# Nanobody swaps against an AIG2-like domain protein

The target was a gamma-glutamylcyclotransferase AIG2-like domain-containing protein from Bacillaceae, possibly just one domain of it. The site combined a helical surface with neighbouring loops, and the binder was a 119-residue nanobody. All structures and outcomes here were computed, and none was measured.

Target sequence: MKFKSKKCYLVYGIAANHLNAKEANYALNSWIKNQRLGKIIYHEHFASKPLGGIAIFEVTSQQQLDELITEPNKEDSFLYGWDLNYHPLIHSTNTERFIYQVQYTLSSYRGLKMEYVLED

Starting nanobody: QVQLVESGGGLVQAGGSLRLSCAASGSISSINLMGWYRQAPGKQRELVATISSDGDIYYADSVKGRFTISRDNAKNTVYLQMNSLKPEDTAVYYCRHVDFSPGYYPAYWGQGTQVTVSS

The two are predicted to dock like this:
Amino acid sequence: MKFKSKKCYLVYGIAANHLNAKEANYALNSWIKNQRLGKIIYHEHFASKPLGGIAIFEVTSQQQLDELITEPNKEDSFLYGWDLNYHPLIHSTNTERFIYQVQYTLSSYRGLKMEYVLED
Amino acid sequence: QVQLVESGGGLVQAGGSLRLSCAASGSISSINLMGWYRQAPGKQRELVATISSDGDIYYADSVKGRFTISRDNAKNTVYLQMNSLKPEDTAVYYCRHVDFSPGYYPAYWGQGTQVTVSS
Repeated sequence: MKFKSKKCYLVYGIAANHLNAKEANYALNSWIKNQRLGKIIYHEHFASKPLGGIAIFEVTSQQQLDELITEPNKEDSFLYGWDLNYHPLIHSTNTERFIYQVQYTLSSYRGLKMEYVLED
Repeated sequence: QVQLVESGGGLVQAGGSLRLSCAASGSISSINLMGWYRQAPGKQRELVATISSDGDIYYADSVKGRFTISRDNAKNTVYLQMNSLKPEDTAVYYCRHVDFSPGYYPAYWGQGTQVTVSS
């Protein structure tokens, strides 16, 4: 069933412990290309350990959301063994508010404080 | 397409040693990861050891100091030397090959080889 409006999900991932940086980056880059997960709109790799990254998907159907959540559990997934957390986002079409949501969500994982910086 | 052929399993007494081999053939990417998982009856499959195509190695805590993984890139073969075996090492050992290239199937599994360690 298609959703009445687009939904966005932030996926926060910690790479499986046995992967080196090249392998973890490649796994995430390959995983986000799977169109059954929805439309990838942003991703970034962590610059420090623990290895991992984030990905933000637009999803338009329950089928896409179900695949986004279940695919990493498959033994043939690029993200097999990763520790993933999923966070719904709102206001995905407003760039400043969207970035704020991402920064706010990420602060809970790394002890980062939210910073709101206005450029003049 | 990747095919995996495992060998080296068997029955051994506690304190003994076994050497597992897994030969990979077919379309193998230059960036890959090979390794071993094991599954005891009634348990989930668990990671044992991995070795990257560039030589980086990982061991599960339960096998560190007792097991040694190595690879021969020319033969696309990975080896697991298992020393000081314990009854709790009894399991089916599976070889796994992961390709990190677009368009490749991401992971292949061997059929498994039984390792049984008697007390």

The target's helical surface presented Lys22, Glu23 and Tyr26, while its loops supplied Asn17 to Asn20, Glu75 to Phe78, and Tyr80. Numbering is sequential along each chain, with no antibody scheme. Every swap was made in the binder, on the running best.

## Trial 1: N32D + R96K

The N32D + R96K variant's predicted affinity decreased sharply. The binder's Asn32 had only grazed target Glu23, whereas its Arg96, in CDR3, had hydrogen-bonded to the target's Glu75 backbone and rested against Tyr80. The variant had no reliable pose, so neither swap could be singled out.

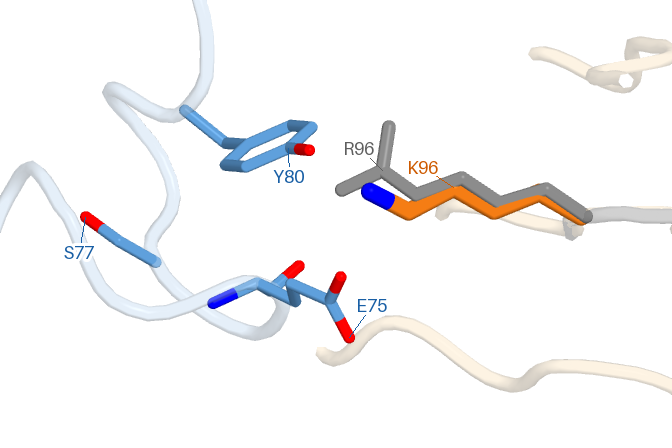
R96K overlaid on the earlier pose near target Glu75, Ser77 and Tyr80, with the old side chain gray, the new one orange and the target blue. Dashes in these pictures mark polar contacts in a single prediction; some don't hold up in repeat predictions, and the text doesn't count them.

## Trial 2: L33D + P106F

With L33D + P106F, modelled affinity fell steeply. Binder Leu33, in CDR1, had brushed the target's His18, Leu19 and Glu23, and binder Pro106 had leaned on target Phe78. No convincing pose emerged. A carboxylate near Glu23 may have been repelled, though the bulky phenylalanine could also have interfered.

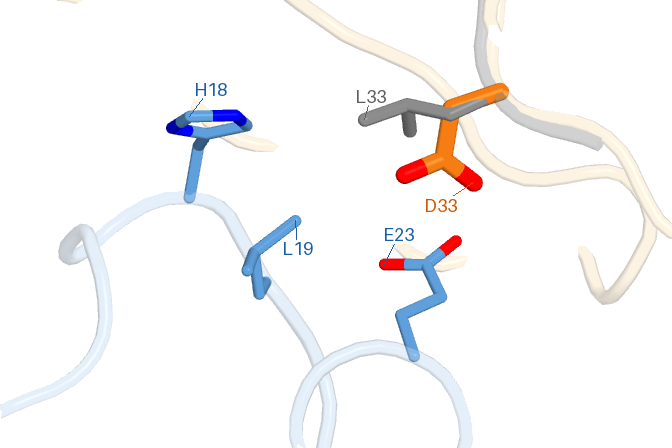
L33D overlaid on the earlier pose, with target His18, Leu19 and Glu23.

## Trial 3: L33R + P106G

Given L33R + P106G, the binder was predicted to bind better, and this became the running best. Its Arg33 lay against target Glu23 and formed a salt bridge, where leucine had hardly made contact. Binder Gly106 gave up most of proline's packing on target Phe78, and binder Asp56 now sat near the like-charged Glu23. The salt bridge plausibly outweighed those costs, although neither swap was tested alone.

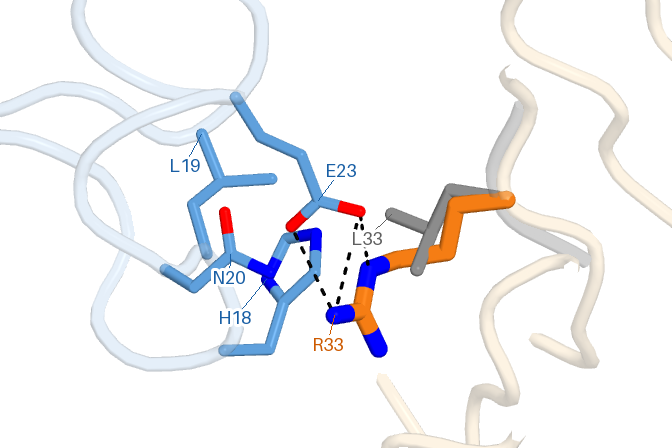
L33R beside target His18, Leu19, Asn20 and Glu23.

## Trial 4: S52N + Y105N

S52N + Y105N was computed to be beneficial and was carried forward. In CDR2, binder Ser52 by now only skimmed target Glu23, and the longer asparagine reached it with a hydrogen bond. Binder Asn105 lost tyrosine's hydrogen bond to the target's Asp76 backbone but still packed against Phe78. Another donor for Glu23 seemed the likelier source of the gain.

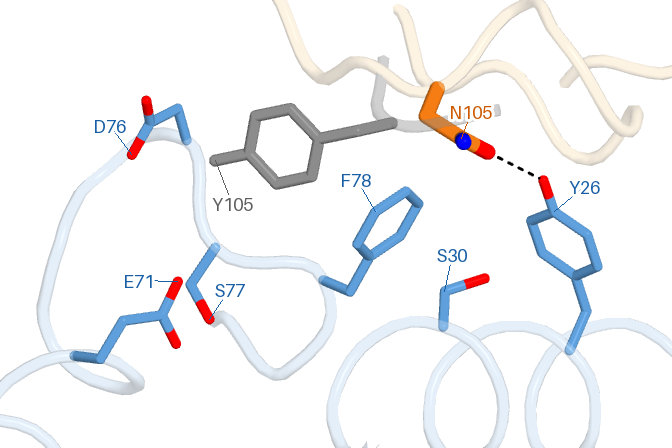
Y105N among target Tyr26, Ser30, Glu71, Asp76, Ser77 and Phe78.

## Trial 5: D99F + F100K

Introducing D99F + F100K greatly lowered predicted affinity. The binder's Phe100 had packed against target Glu23 and Tyr26. In a shifted pose, its new Phe99, previously a peripheral aspartate, took over that surface and reached target Leu19 and Ala27, while its Lys100 lay on target Phe78. Binder Tyr37, Ala107 and Trp109 lost contacts with target Tyr80, Asp76 and Glu75, respectively. Moving the aromatic ring apparently cost more elsewhere than it gained locally.

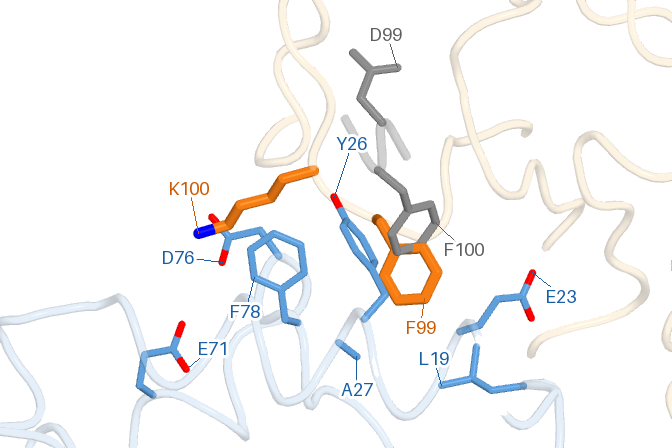
D99F + F100K, with the old binder overlaid on the new pose, near target Leu19, Glu23, Tyr26, Ala27 and Phe78.

## Trial 6: Y58Q + N105L

The Y58Q + N105L variant was expected to lose a great deal of affinity. Binder Tyr58 had hydrogen-bonded to target Asn17 and packed against it and His18; glutamine kept only the His18 contact. Binder Leu105 retained target Phe78 and added Ser30, so letting go of Asn17 was the more apparent liability.

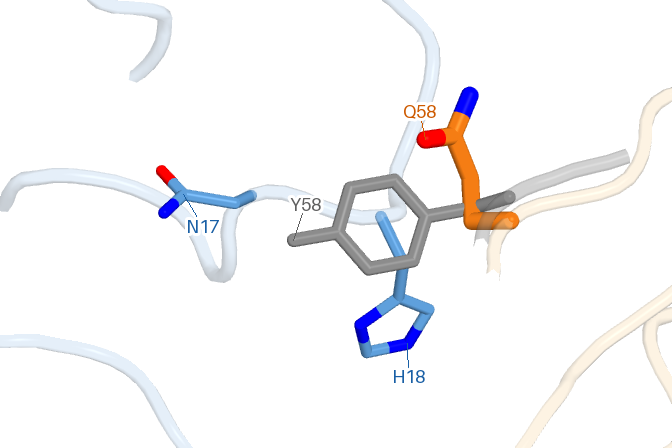
Y58Q beside target Asn17 and His18.

## Trial 7: N52Y + N105F

Predicted affinity decreased markedly for N52Y + N105F, and no pose could be trusted. The swaps replaced the binder's Asn52, a donor to target Glu23, and its Asn105, which lay on target Phe78. Position 105 had accommodated a ring before, so crowding at 52 was my stronger suspicion.

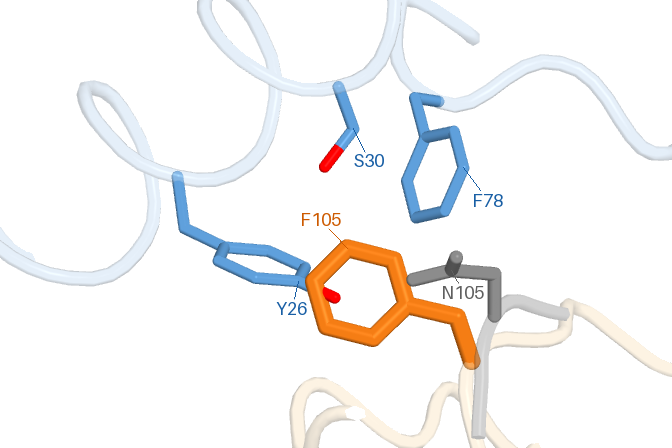
N105F overlaid on the earlier pose, with target Tyr26, Ser30 and Phe78.

## Trial 8: R33K + G106N

For R33K + G106N, modelled affinity stayed about level, and the running best stood. Binder Lys33 preserved the salt bridge to target Glu23 and added hydrogen bonds to His18. Binder Asn106 bonded to the target's Asp76 and Ser77 backbone and packed against Phe78. Binder Asp56 no longer sat close to Glu23, but binder Arg96 lost its bond to target Glu75. Gains and losses may have cancelled.

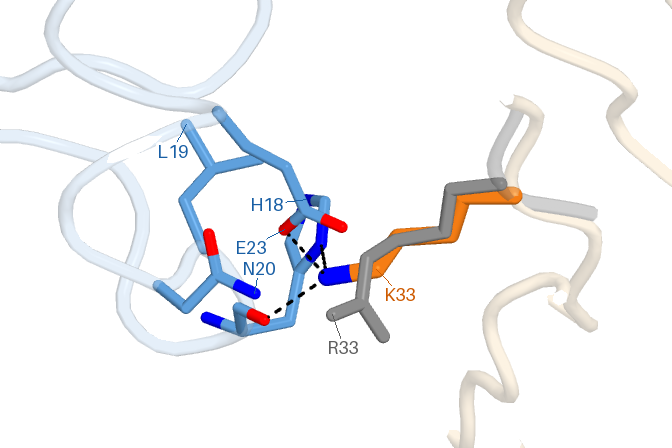
R33K beside target His18, Leu19, Asn20 and Glu23.

## Trial 9: R96K + D99F

With R96K + D99F, the binder was predicted to bind far worse. Its Arg96 had bonded to the target backbone at Glu75 and Ser77 and packed against Tyr80; lysine kept only the Glu75 bond. Binder Phe99 found no stable partner, and the binder's Tyr58, Ala107 and Trp109 each lost some contact. Arginine's flat, multi-donor guanidinium probably suited this loop better than charge alone, though Phe99 may have shared the blame.

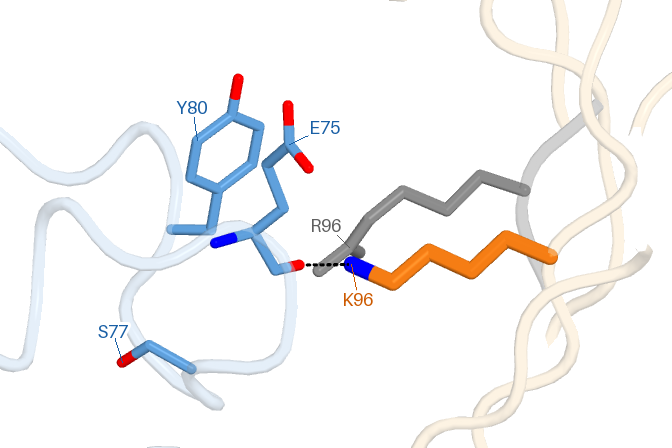
R96K beside target Glu75, Ser77 and Tyr80.

## Trial 10: R33M + R96H

The computed verdict on R33M + R96H was strongly detrimental, with no dependable pose. Methionine at binder position 33 could not form a salt bridge with target Glu23, and histidine at 96 probably lacked the reach to span the target's Glu75, Ser77 and Tyr80.

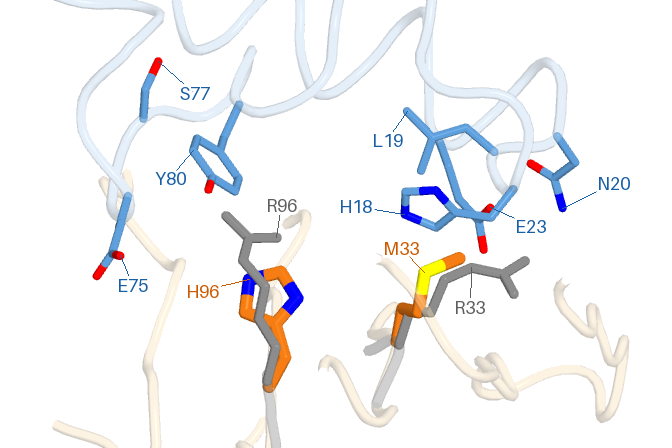
R33M + R96H, with target His18, Glu23, Glu75, Ser77 and Tyr80.

## Trial 11: D56Y + P102I

Introducing D56Y + P102I lowered predicted affinity drastically and left the pose uncertain. Removing binder Asp56 from the vicinity of target Glu23 might have relieved repulsion, but tyrosine added bulk. Replacing binder Pro102, which lay against target Tyr26, may also have loosened CDR3.

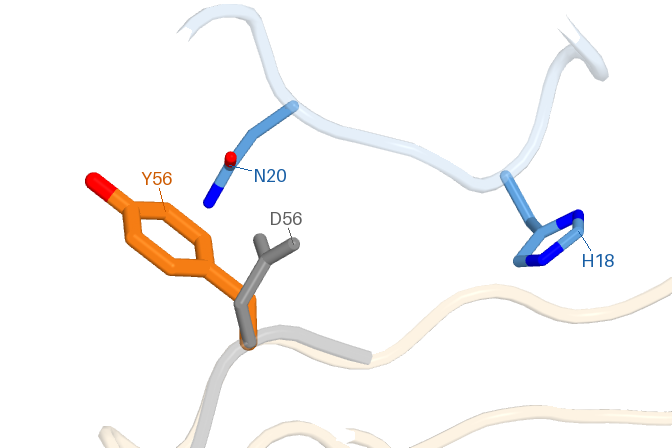
D56Y overlaid on the earlier pose, with target His18 and Asn20.

## Trial 12: R33L + R96Y

The R33L + R96Y variant was expected to lose much of its affinity, and it never settled into a credible pose. Again both binder arginines were gone, the one paired with target Glu23 and the one bonded to the target's Glu75 and Ser77 backbone. Hydrophobic and aromatic side chains seemed poor substitutes facing these oxygen-rich patches.

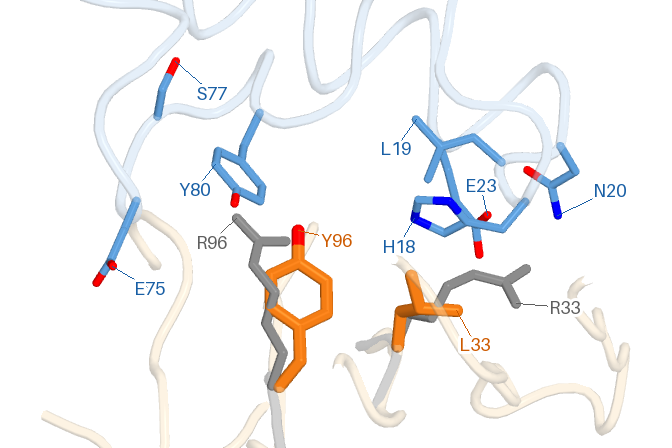
R33L + R96Y, with target His18, Glu23, Glu75, Ser77 and Tyr80.

## Trial 13: D56L + F100V

Modelled affinity decreased severely for D56L + F100V, without a reliable pose. Leucine removed the binder's negative charge near target Glu23, but valine was probably too short to cover the target's Glu23 and Tyr26 as binder Phe100 had. Either swap could have been responsible.

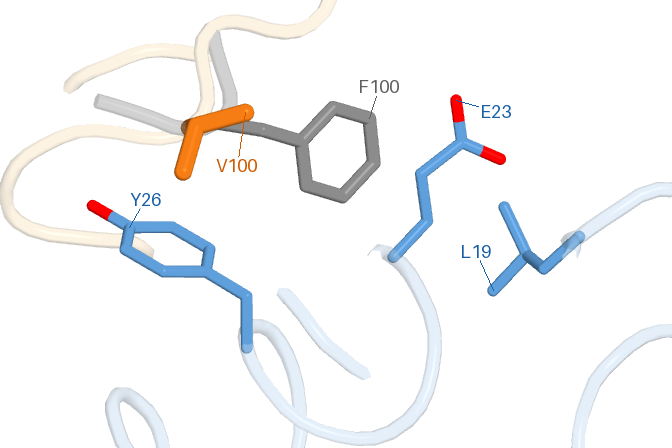
F100V overlaid on the earlier pose, with target Leu19, Glu23 and Tyr26.

## Trial 14: I31D + D99N

For I31D + D99N, predicted affinity rose, giving a new running best. Binder Ile31, in CDR1, had by then lost its hold on target Lys22, and aspartate formed a salt bridge with that lysine. Binder Asn99 grazed target Tyr26 and Phe78 just as aspartate had. The new ion pair was the visible gain, though neutralising position 99 near an acidic site may also have helped.

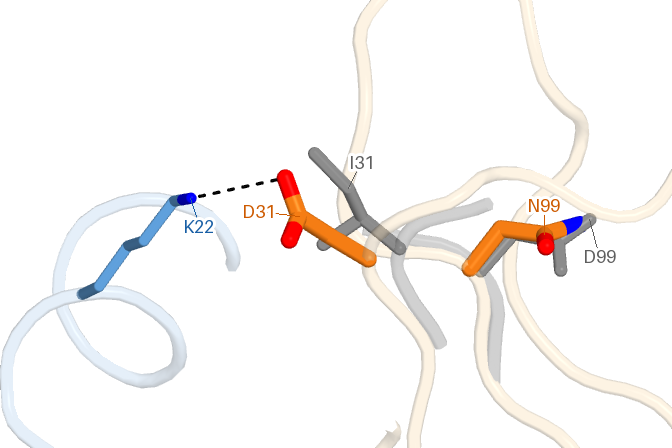
I31D + D99N, with target Lys22.

## Trial 15: S101N + G103D

Given S101N + G103D, the binder was predicted to bind worse. Its residue 101 kept a backbone hydrogen bond to target Tyr26, residue 103 had no lasting contact either way, and its Val98 gained packing on target Phe78. The contacts did not explain the loss.

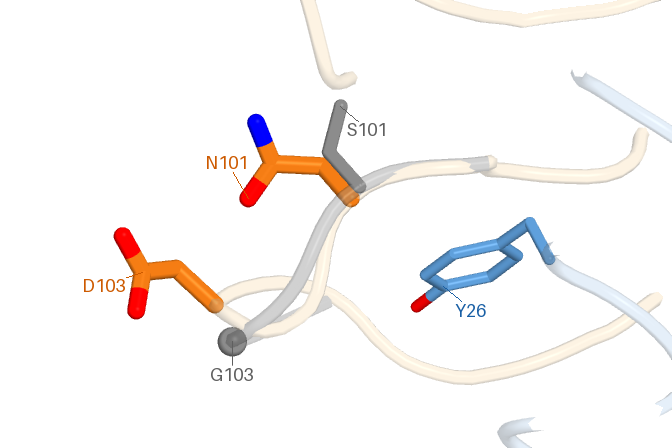
S101N + G103D, with target Tyr26.

## Trial 16: D31S + N99I

D31S + N99I came out detrimental in the model. Binder Ser31 lost the salt bridge to target Lys22, and binder Ile99 lost asparagine's light touch on target Tyr26 and Phe78. Binder Asn105 regained packing on Phe78 without making up the difference. This was consistent with the Lys22 ion pair mattering, but did not isolate it.

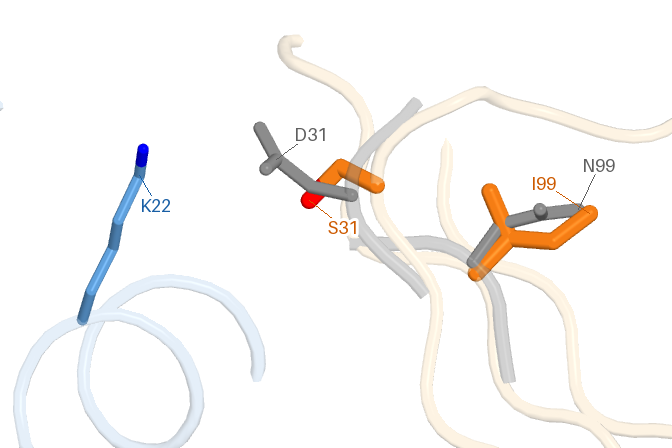
D31S + N99I, with target Lys22.

## Trial 17: R33K + F100L

Introducing R33K + F100L lowered predicted affinity. Binder Lys33 still engaged the target's Glu23 and His18, while binder Leu100 kept target Tyr26 but lost Glu23. As in trial 8, binder Asp56 no longer sat close to Glu23, and binder Arg96 lost its bond to target Glu75. Since that earlier lysine variant had held level, the smaller side chain at 100 was the likelier cause.

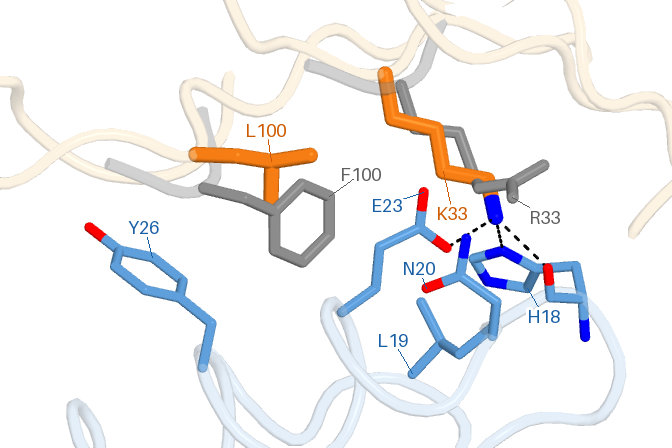
R33K + F100L, with target His18, Leu19, Asn20, Glu23 and Tyr26.

## Trial 18: Y58P + P102L

The Y58P + P102L variant was expected to lose affinity heavily. Binder Pro58, like glutamine earlier, kept target His18 but lost Asn17, and binder Leu102 scarcely reached target Tyr26. The binder's Tyr37 and Thr50 also came away from target Tyr80 and His18, respectively. Moving prolines into and out of the chain may have disturbed its backbone as well as these contacts.

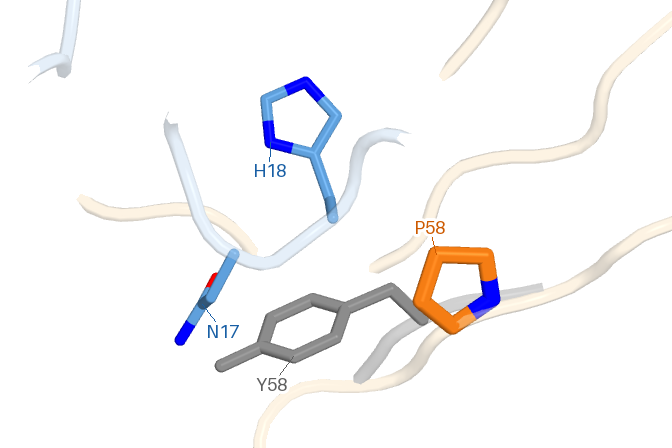
Y58P beside target Asn17 and His18.

## Trial 19: N52Y + D56Y

Predicted affinity decreased sharply for N52Y + D56Y, and no trustworthy pose was found. The binder gave up its Asn52 donor to target Glu23 along with the nearby Asp56 charge. Two large rings in CDR2 may simply have crowded this part of the site.

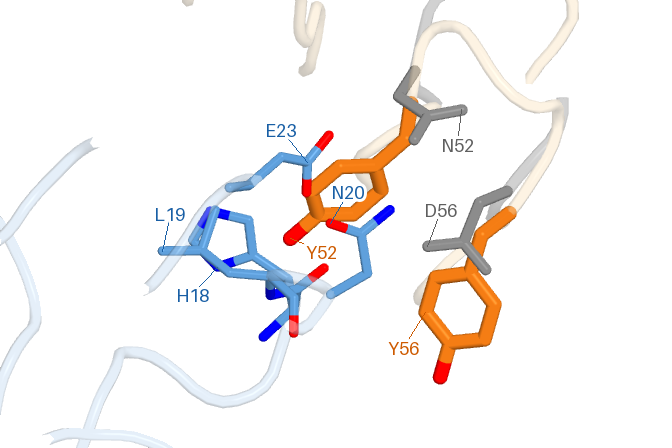
N52Y + D56Y overlaid on the earlier pose, with target His18, Leu19, Asn20 and Glu23.

## The final design

The best design came from trial 14 and carried I31D + L33R + S52N + D99N + Y105N + P106G. It was predicted to bind far better than the start, with moderate confidence in the modelled interface.

Final nanobody: QVQLVESGGGLVQAGGSLRLSCAASGSISSDNRMGWYRQAPGKQRELVATINSDGDIYYADSVKGRFTISRDNAKNTVYLQMNSLKPEDTAVYYCRHVNFSPGYNGAYWGQGTQVTVSS

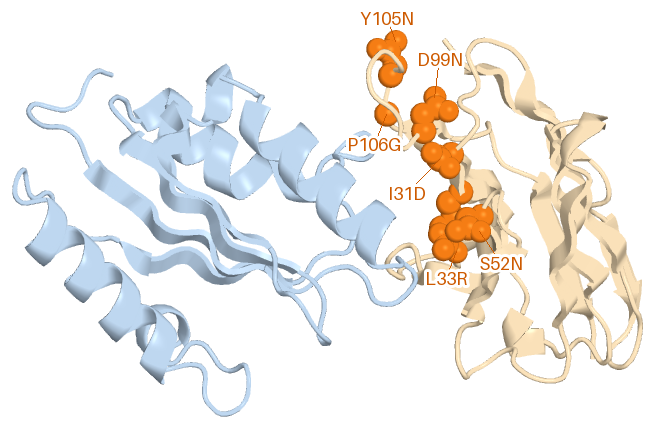
The final complex, with the target pale blue, the binder pale orange and the changed side chains as orange spheres.

## What this target wants

Because swaps always came in pairs, these preferences are inferences. Against the target's helix, the predictions favored complementary charges: aspartate at binder position 31 for Lys22, and arginine, or possibly lysine, at 33 for Glu23, supported by a compact donor such as asparagine at 52. They also favored binder Phe100 and Pro102 against target Tyr26.

At the target's loops, they favored binder Tyr58 against Asn17 and His18, and binder Arg96 against the Glu75 backbone and Tyr80. The binder's framework contributed too, with Arg45 and Trp109 at target Glu75, Tyr37 and Trp109 at Tyr80, and Leu47 at His18, though none of these was varied.

The predictions disfavored variants that removed the binder's positive charge at 33, replaced Tyr58, Arg96, Phe100 or Pro102, or put large hydrophobic or aromatic residues at 52, 56 or 99. Binder Asp56 remained close to the like-charged target Glu23, but no variant replacing it was favored.